Side-chain substitutions in a minibinder against a VOC domain-containing protein

The starting design was a helical minibinder of 85 residues, modelled against a VOC domain-containing protein. All structures and effects on binding described here were computed, not observed in experiments.

Target sequence: MSPAMDTLGARERRIDYIEFASADLEASRAFFAQVFGWQFQAYGPDYLAFNDGRLDGGFYRAAAAPPADTGPLVVLYADDLAPVLEQFAAAGGQIVKPVFGFPGGSRFHFREPGGTTLAVWSERSV

Starting design: DLVDRLERLSDEDKREFARAFLRAVADLPLRGLREVFAEAAERVIEEGPEAFREDLRAMALFVEHRGRRFFSEEDLRELESILRR

Backbone model:
């Protein structure tokens, strides 16, 4: 990523904020902080703001996250899925689709402790 | 800093801050932010700032950290003006 490209009109007409429902805010916070290094700021007991190094977002307390496949799939990137998977079990993540290959690389899908389903992909093949 | 100013306000001014905050979040397009913060502000207004001190603090902290991103200049000025009383 070029710093100049990233700073010149980076927000204009792009995704600028993402919000997730979570049934367990602290578990969501701990998971994403531990596995992906996201940074968090609490605003009371019912809202967590986050930043992943590129994008601001939030988690809000809800009785349940929306069912899988009812909205967009957020897909994270990693250079290598193996270290991510090693951290995963200890942090409370649930694998819902194990690692599989495709022409562009590899991916797995998971449910985080607050209930949202996401994926991680890599350009590395299995 | 804004949290410290909030703590020094009278109970009436703390409720006024919560009312202004409720107006500021009412038109936010983000359901989570709007609903969570509206409910927090309503608790302060209805049941008192001391009973919901942490909710009130969270509102002031949000104004300090994220106010310029989410609130109109007019709403932000009103919120900050109350905190300077």
């Amino acid at each position: 990523m070029s710093p100049a490209m990233d700073t010149l009109g980076a927000r204009e007409r792009r995704i600028d904020y993402i919000e997730f429902a979570s049934a367990d805010l602290e578990a969501s916070r701990a998971f994403f902080a531990q596995v992906f290094g996201w940074q968090f700021q609490a605003y009371g007991p019912d809202y967590l703001a986050f930043n992943d190094g590129r994008l601001d977002g939030g988690f809000y307390r809800a009785a349940a996250a929306p069912p899988a496949d009812t909205g967009p799939l957020v897909v994270l990137y990693a250079d290598d899925l193996a270290p991510v998977l090693e951290q995963f079990a200890a942090a409370g993540g649930q694998i819902v689709k194990p690692v599989f290959g495709f022409p562009g690389g590899s991916r797995f899908h998971f449910r985080e402790p607050g209930g949202t389903t996401l994926a991680v992909w890599s350009e590395r093949s299995v | 800093d804004l949290v410290d100013r909030l703590e020094r306000l009278s109970d009436e001014d703390k409720r006024e801050f919560a009312r202004a905050f409720l107006r500021a979040v009412a038109d936010l397009p983000l359901r989570g932010l709007r609903e969570v913060f509206a409910e927090a502000a309503e608790r302060v207004i209805e049941e008192g700032p001391e009973a919901f001190r942490e909710d009130l603090r969270a509102m002031a902290l949000f104004v300090e950290h994220r106010g310029r991103r989410f609130f109109s200049e007019e709403d932000l000025r009103e919120l900050e003006s109350i905190l300077r009383r």

The binder sat with its third and fourth helices against the target's strands and neighbouring loops. Binder Leu30, in the loop before helix 3, rested on target Tyr17, and the backbone of binder Gly32 and Leu33 hydrogen-bonded to target Glu19. Binder Leu33 also lay against target Tyr47, while binder Val36 and Arg43 met target Asp46 through packing and a salt bridge, respectively.

Binder Phe37, Ala58, Leu61, Phe62 and His65 surrounded target Tyr43. Farther along helix 4, binder Arg69 paired with target Asp16 and Asp56, and binder Phe70 lay on target Tyr17. Each mutant was made from, and compared with, the best design up to that point, called the working design.

Mutant 1. Binder Leu61, which packed on target Tyr43, went to Tyr. Binder Arg69, which salt-bridged target Asp16 and Asp56 despite lying near target Arg11, went to Gly. The mutant underperformed badly in silico. Tyr61 added a hydrogen bond to target Gln41, but Gly69 held no contact and binder His65 let go of target Tyr43. Leaving the aspartates without a positive partner was a likely cost, and the larger ring may have displaced His65.

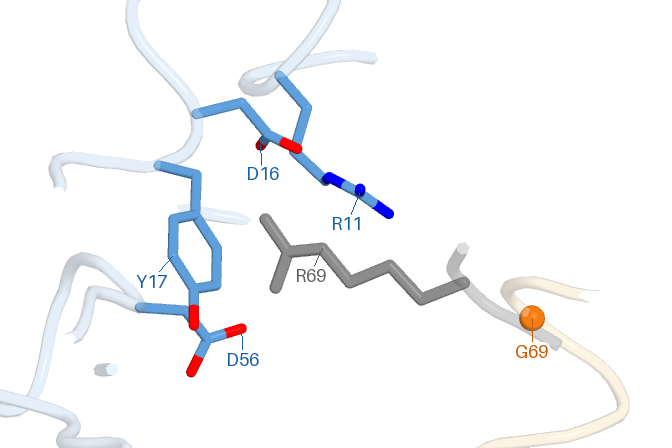
Arg69 to Gly near target Arg11, Asp16, Tyr17 and Asp56, with the old side chain gray, the new one orange and target residues blue. Each close-up shows one of several predicted models, with close polar atoms joined by dashes; the text counts only contacts that most of the models share.

Mutant 2. Two binder leucines were shortened: Leu33, on target Tyr47, to Val, and Leu61, on target Tyr43, to Gly. The pair was predicted to be harmful. Val33 kept both its packing and its backbone bond to target Glu19, whereas Gly61 only grazed target Tyr43 and binder His65 stopped packing there. Thinner cover over that ring was a plausible cause.

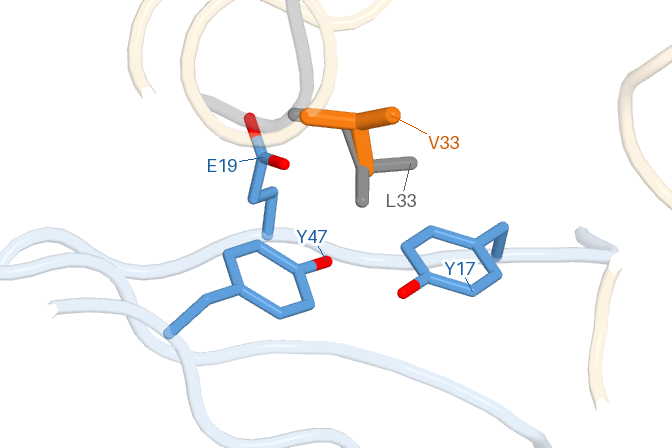
Leu33 to Val beside target Tyr17, Glu19 and Tyr47.

Mutant 3. Binder Leu30, resting on target Tyr17, was changed to Lys, and binder Arg31, which only brushed target Glu19, to Met. In silico, this mutant underperformed the working design. Met31 settled against target Glu19, but Lys30 found no stable contact. The exchange gave up a nonpolar partner for the tyrosine and removed a positive charge beside the glutamate, and either could have mattered.

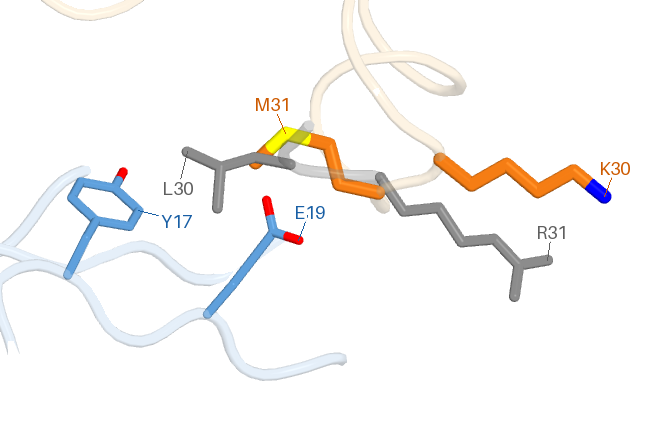
Arg31 to Met and Leu30 to Lys, with target Tyr17 and Glu19.

Mutant 4. The substitutions were binder Leu33 to Asp and Arg66 to Phe. The leucine had touched target Tyr47 and Glu19, while the arginine had skimmed target Tyr17, Tyr43, Ala49 and Asp56. The predicted effect was harmful. Phe66 packed on target Tyr17, Tyr43 and Ala49, but Asp33 lost the backbone bond to target Glu19 and put a negative charge beside it. Repulsion between the acids probably outweighed any benefit of the extra packing.

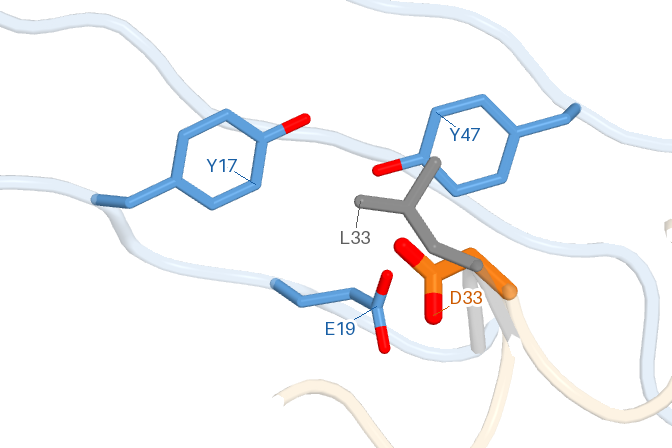
Leu33 to Asp among target Tyr17, Glu19 and Tyr47.

Mutant 5. Binder Val36, against target Asp46, and binder Leu61, against target Tyr43, each went to Ala. The mutant underperformed by a wide margin in silico and could not be placed reliably on the target. Trimming nonpolar side chains on both contact helices may have left too little surface to seat the binder, though there were no dependable contacts to check this against.

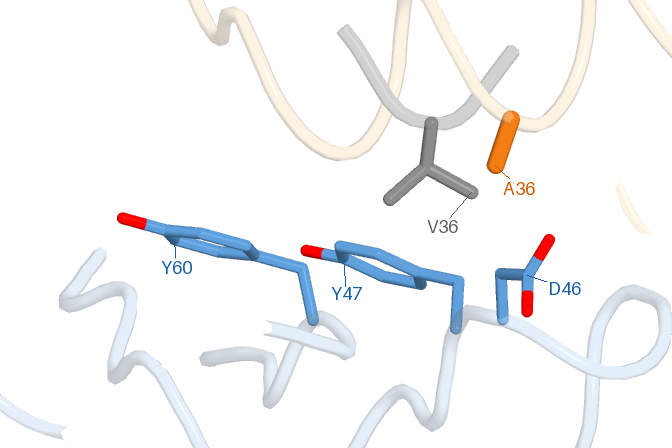
Val36 to Ala, shown with target Asp46, Tyr47 and Tyr60.

Mutant 6. Binder Leu30 to Lys, at the contact with target Tyr17, was combined with binder Phe62 to Met, at the contact with target Tyr43. Together they were predicted to be harmful. Both new residues still packed on their tyrosines, and binder Phe37 and Glu54 even gained contacts, so the contact pattern did not explain the result.

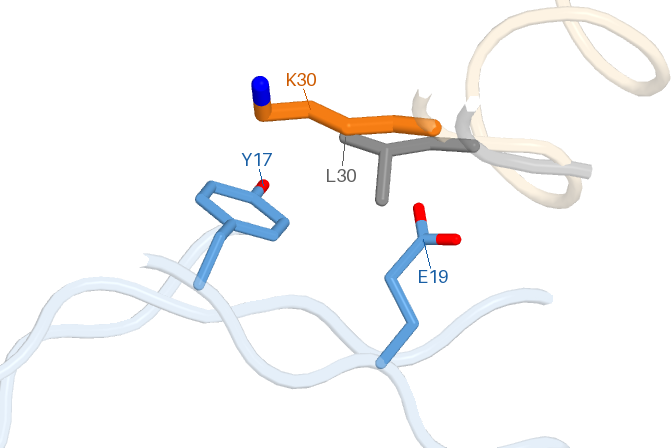
Leu30 to Lys next to target Tyr17 and Glu19.

Mutant 7. On helix 4, binder Asp55, at the fringe of target Pro45, went to Ile, and binder Leu61, on target Tyr43, went to His. The mutant underperformed in silico. Ile55 made no lasting contact. His61 packed on target Gln41 and Tyr43 and hydrogen-bonded to the latter, but binder His65 lost its own hold on that tyrosine. The new histidine seemed to replace an existing interaction instead of adding to it.

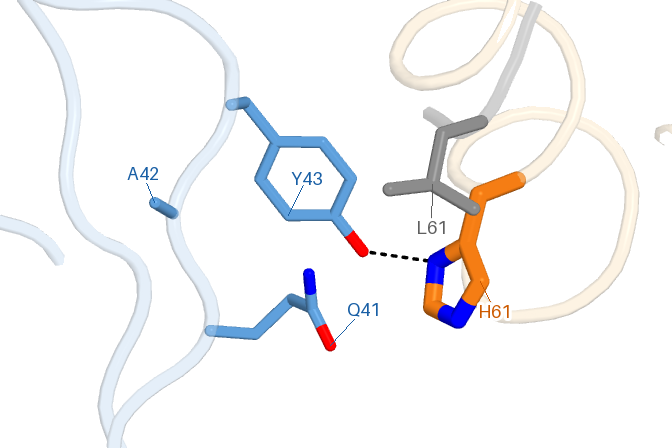
Leu61 to His alongside target Gln41, Ala42 and Tyr43.

Mutant 8. Binder Arg31 and Arg66 both went to Lys. The first had lightly touched target Glu19, and the second target Tyr17, Tyr43, Ala49 and Asp56. This mutant outperformed the working design in silico and replaced it. Lys31 remained at the edge of target Glu19, and Lys66 brushed target Tyr43 and Asp56. No new contact accounted for the gain, although lysine may have fitted more easily while keeping a positive charge near each acid.

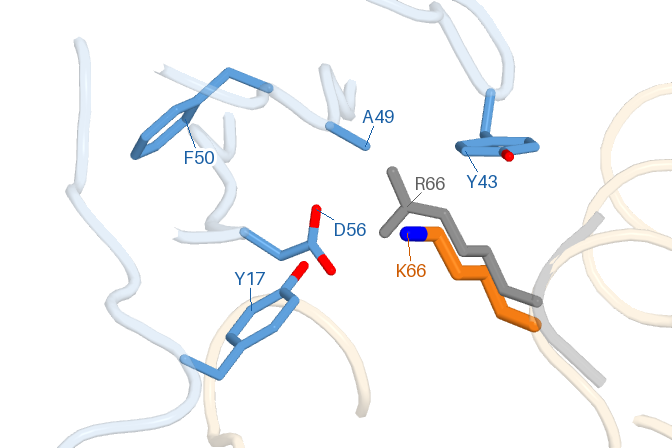
Arg66 to Lys, with target Tyr17, Tyr43, Ala49, Phe50 and Asp56.

Mutant 9. Binder Val36, which lay against target Asp46, was enlarged to Tyr, and binder Phe70, on target Tyr17, was reduced to Leu. The combination was predicted to be very harmful, and no trustworthy binding arrangement emerged. Tyrosine may have been too bulky for the valine's space, or leucine a poor stand-in for a flat ring against the target's tyrosine.

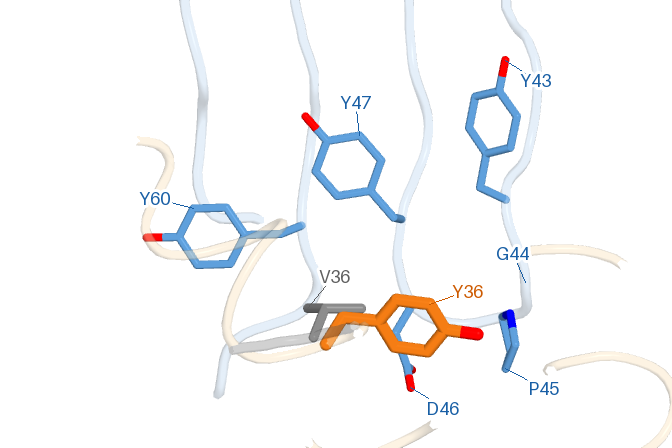
Val36 to Tyr, laid onto the working design's pose, with target Tyr43, Gly44, Pro45, Asp46, Tyr47 and Tyr60.

Mutant 10. Binder Asp4, on helix 1 and without a stable target contact, went to Glu. Binder Leu33, which packed on target Tyr47 and bonded through its backbone to target Glu19, went to Met. The pair was predicted to be helpful and was carried forward. Met33 kept those interactions and also reached target Tyr17, while binder Phe37 gained packing on target Tyr47. A flexible, unbranched nonpolar chain plausibly suited the space between the rings. Glu4 remained out of contact, but its share of the gain was not tested separately.

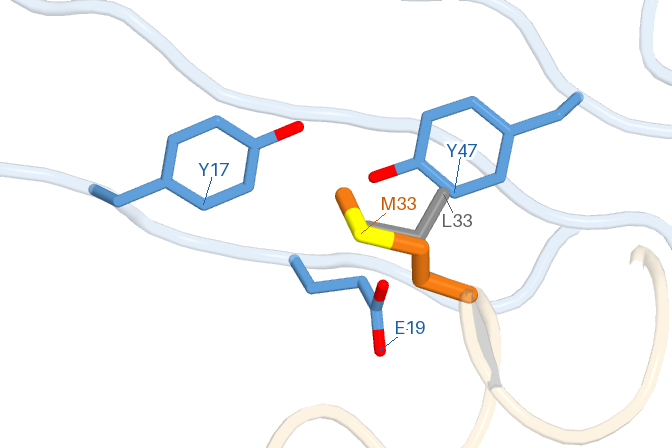
Leu33 to Met with target Tyr17, Glu19 and Tyr47.

Mutant 11. Binder Phe37 to Asn altered a residue lying on target Tyr43 and Tyr47, and binder Arg69 to Leu altered the partner of target Asp16 and Asp56. In silico, the mutant underperformed severely. Neither new residue maintained a target contact. The chemistry looked mismatched at both sites, with a small polar group offered to aromatic rings and a hydrocarbon offered to acids.

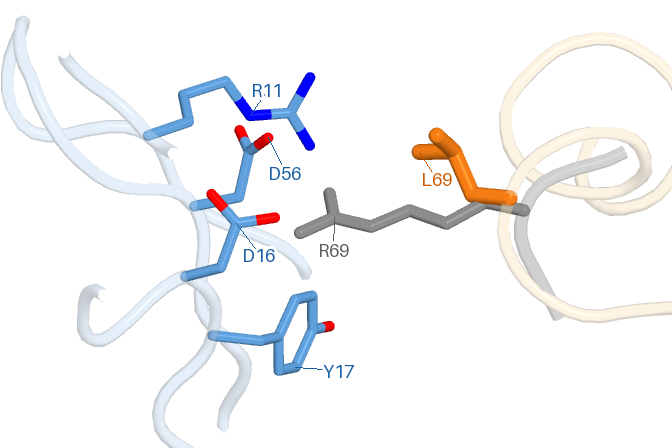
Arg69 to Leu near target Arg11, Asp16, Tyr17 and Asp56.

Mutant 12. Binder Met33, spanning target Tyr17 and Tyr47, went to His, and binder Leu61, on target Tyr43, went to Trp. The prediction was that these substitutions were highly harmful, and the binder's position became uncertain. Rigid rings may have been hard to accommodate where aliphatic chains had fitted against the tyrosines.

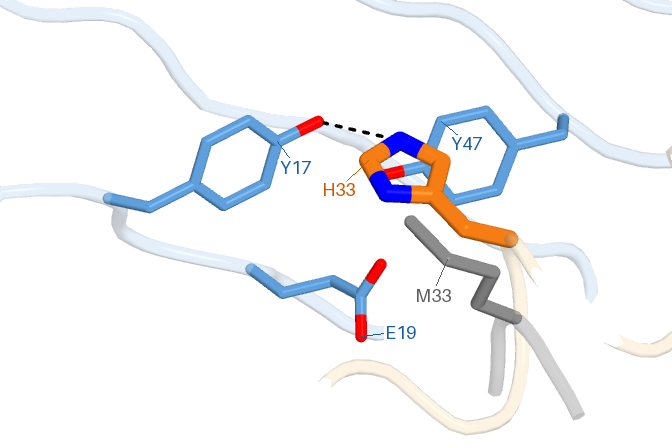
Met33 to His, shown with target Tyr17, Glu19 and Tyr47.

Mutant 13. At the start of helix 3, binder Gly32 went to Arg and Met33 to Ile. Both had hydrogen-bonded to target Glu19 through the backbone, and the methionine had also packed on target Tyr17 and Tyr47. The mutant greatly underperformed in silico, with no reliable placement. Arginine might seem a natural partner for glutamate, but its bulk could have blocked the backbone's close approach. The shorter, branched isoleucine could also have fitted poorly.

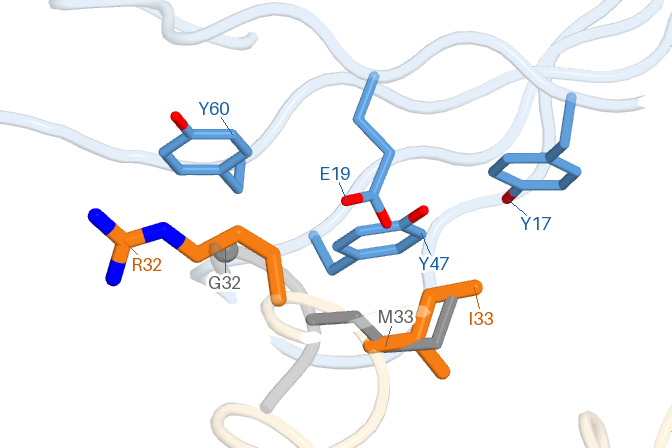
Met33 to Ile and Gly32 to Arg, with target Tyr17, Glu19, Tyr47 and Tyr60.

Mutant 14. Binder Lys31, in glancing contact with target Glu19, was changed to Pro, and binder Phe70, on target Tyr17, to Gln. A strongly harmful effect was predicted. Pro31 still grazed the glutamate, but Gln70 had no steady partner. Binder Met33 also came off target Tyr17, and binder Arg69 lost its bonds to target Asp16. Removing the phenyl ring may have loosened this whole corner, though proline could also have shifted helix 3.

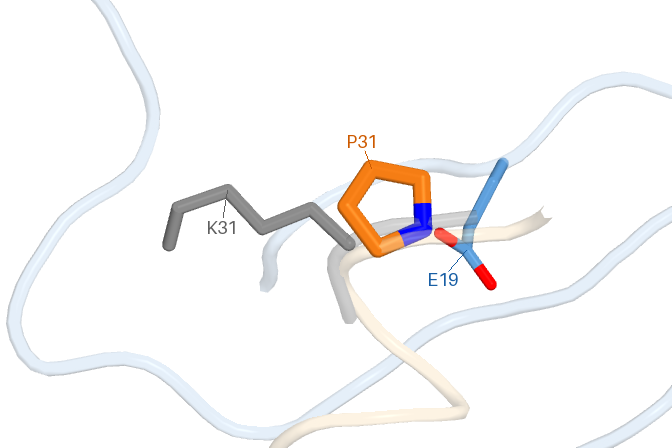
Lys31 to Pro beside target Glu19.

Mutant 15. Binder Asp55, which just reached target Pro45, went to Tyr, and binder Ala58, against target Tyr43, went to Gly. The mutant outperformed in silico and became the working design. Tyr55 packed on target Pro45 and Asp46, binder Glu54 joined it on the proline, and Gly58 lightly touched target Tyr43 and Gly44. Aromatic rings stack well on proline, and the change also removed an acid near target Asp46. Glycine may have allowed a closer approach, but the two effects were not separated.

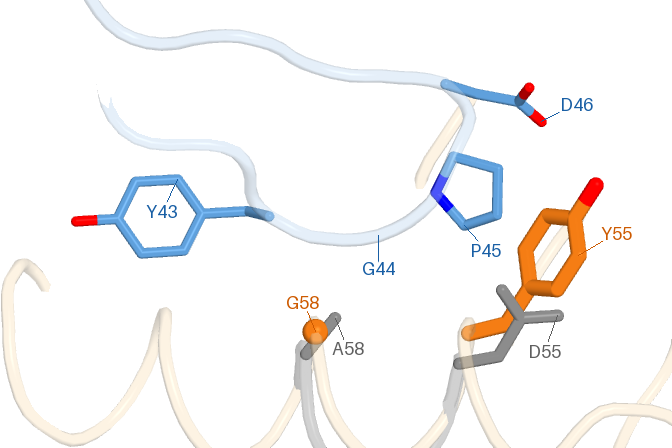
Asp55 to Tyr and Ala58 to Gly along target Tyr43, Gly44, Pro45 and Asp46.

Mutant 16. The substitutions were binder Gly58 to Met, close to target Tyr43 and Gly44, and binder Arg69 to His, at the salt bridges with target Asp16 and Asp56. They were predicted to be very harmful. Met58 packed on both its neighbours, but His69 held no contact. Binder Met33 left target Tyr17, and binder Val36 lost the packing it had by then on target Tyr47 and Tyr60. Histidine, shorter and mostly neutral, probably could not serve the aspartates, and the methionine may have wedged the surfaces apart.

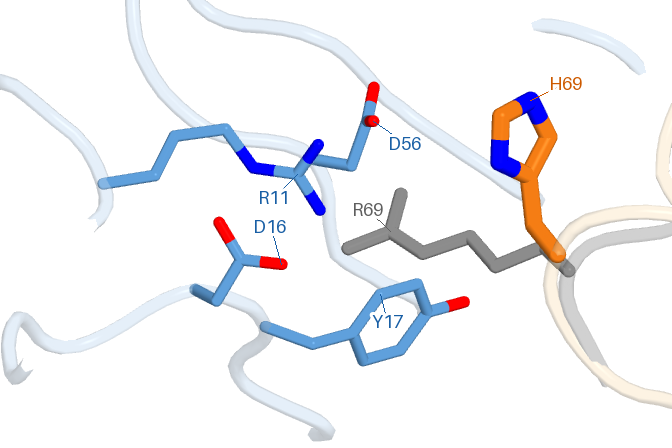
Arg69 to His with target Arg11, Asp16, Tyr17 and Asp56.

Mutant 17. Binder Met33, between target Tyr17 and Tyr47, went to Lys, and binder Phe70, on target Tyr17, went to Tyr. The mutant underperformed the working design heavily in silico. Lys33 hydrogen-bonded to both tyrosines but packed only on Tyr47, and Tyr70 scarcely met target Tyr17. Binder Lys66 lost packing on target Tyr43, and binder Arg69 lost its bond to the backbone of target Asp16. The new hydrogen bonds apparently could not make up for lost nonpolar cover.

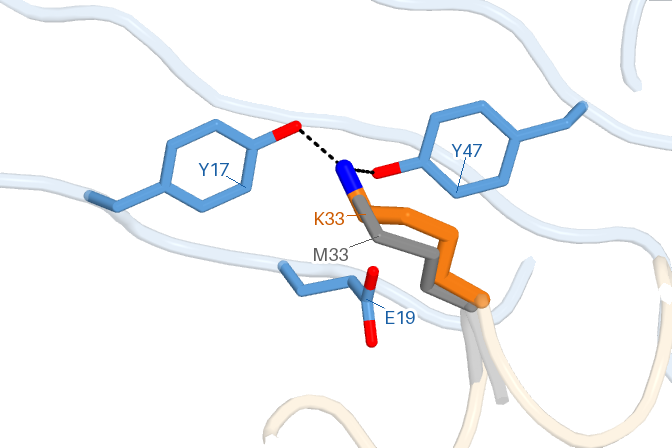
Met33 to Lys among target Tyr17, Glu19 and Tyr47.

Mutant 18. Binder Tyr55, lying on target Pro45 and Asp46, was changed to Lys, and binder Leu61, on target Tyr43, to Trp. This pair was predicted to be harmful. Lys55 kept the proline contact and salt-bridged target Asp46, and Trp61 packed on target Gln41 and Tyr43. However, binder Glu54 left the proline and binder His65 lost its hydrogen bond to target Tyr43. As with Tyr and His, a ring at position 61 seemed to disturb His65, and an exposed salt bridge may have been worth less than the tyrosine's packing.

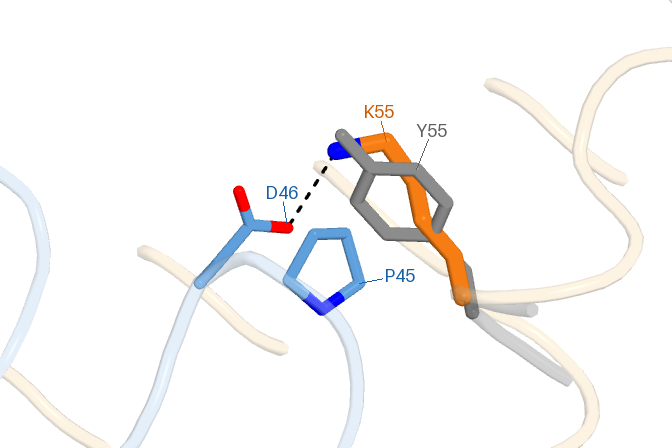
Tyr55 to Lys beside target Pro45 and Asp46.

Mutant 19. Binder Leu61 went to Pro and Lys66 to Ile, both at positions that packed on target Tyr43. The mutant underperformed in silico. Both residues stayed on that ring and Ile66 also reached target Tyr17, but binder Arg69 lost its salt bridge and hydrogen bond to target Asp16. Proline may have distorted helix 4 enough to move the arginine, and isoleucine removed a positive charge near target Asp56.

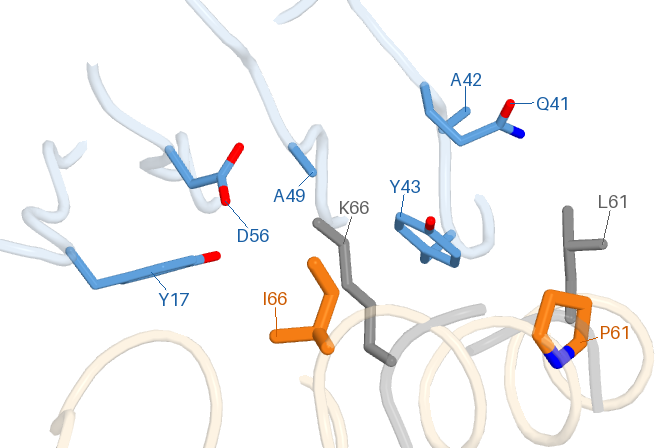
Lys66 to Ile and Leu61 to Pro, with target Tyr17, Gln41, Ala42, Tyr43, Ala49 and Asp56.

The best design overall was mutant 15, which carried Asp4 to Glu, Arg31 to Lys, Leu33 to Met, Asp55 to Tyr, Ala58 to Gly and Arg66 to Lys. It far outperformed the starting design in silico, and its interface was predicted with confidence.

Final design: DLVERLERLSDEDKREFARAFLRAVADLPLKGMREVFAEAAERVIEEGPEAFREYLRGMALFVEHKGRRFFSEEDLRELESILRR

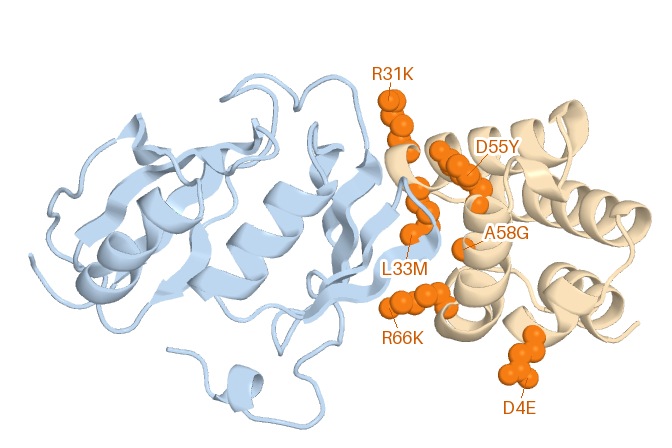
The whole final complex, with the target pale blue, the binder pale orange and the side chains that differ from the start as orange spheres.

Because substitutions came in pairs, the preferences at single positions remained inferences. The predictions favored close, largely nonpolar cover for the target's tyrosines: binder Leu30, Met33 and Phe70 on target Tyr17; binder Met33, Val36 and Phe37 on target Tyr47; and binder Phe37, Leu61 and Phe62 on target Tyr43, with binder His65 adding a hydrogen bond. At target Pro45 and Asp46, they favored an aromatic residue at binder position 55 together with glycine at 58.

For the target's acids, the predictions favored binder Arg69 reaching target Asp16 and Asp56, and the backbone of binder Gly32 and Met33 meeting target Glu19, with lysines at binder positions 31 and 66 nearby. Every mutant that replaced binder Arg69, Phe70 or Val36 underperformed by a large margin, and none that replaced Leu61 was an improvement. The models also argued against charged or polar side chains at binder position 33, a bulky one at 32, and extra contacts gained at the expense of those already made by binder His65 and Arg69.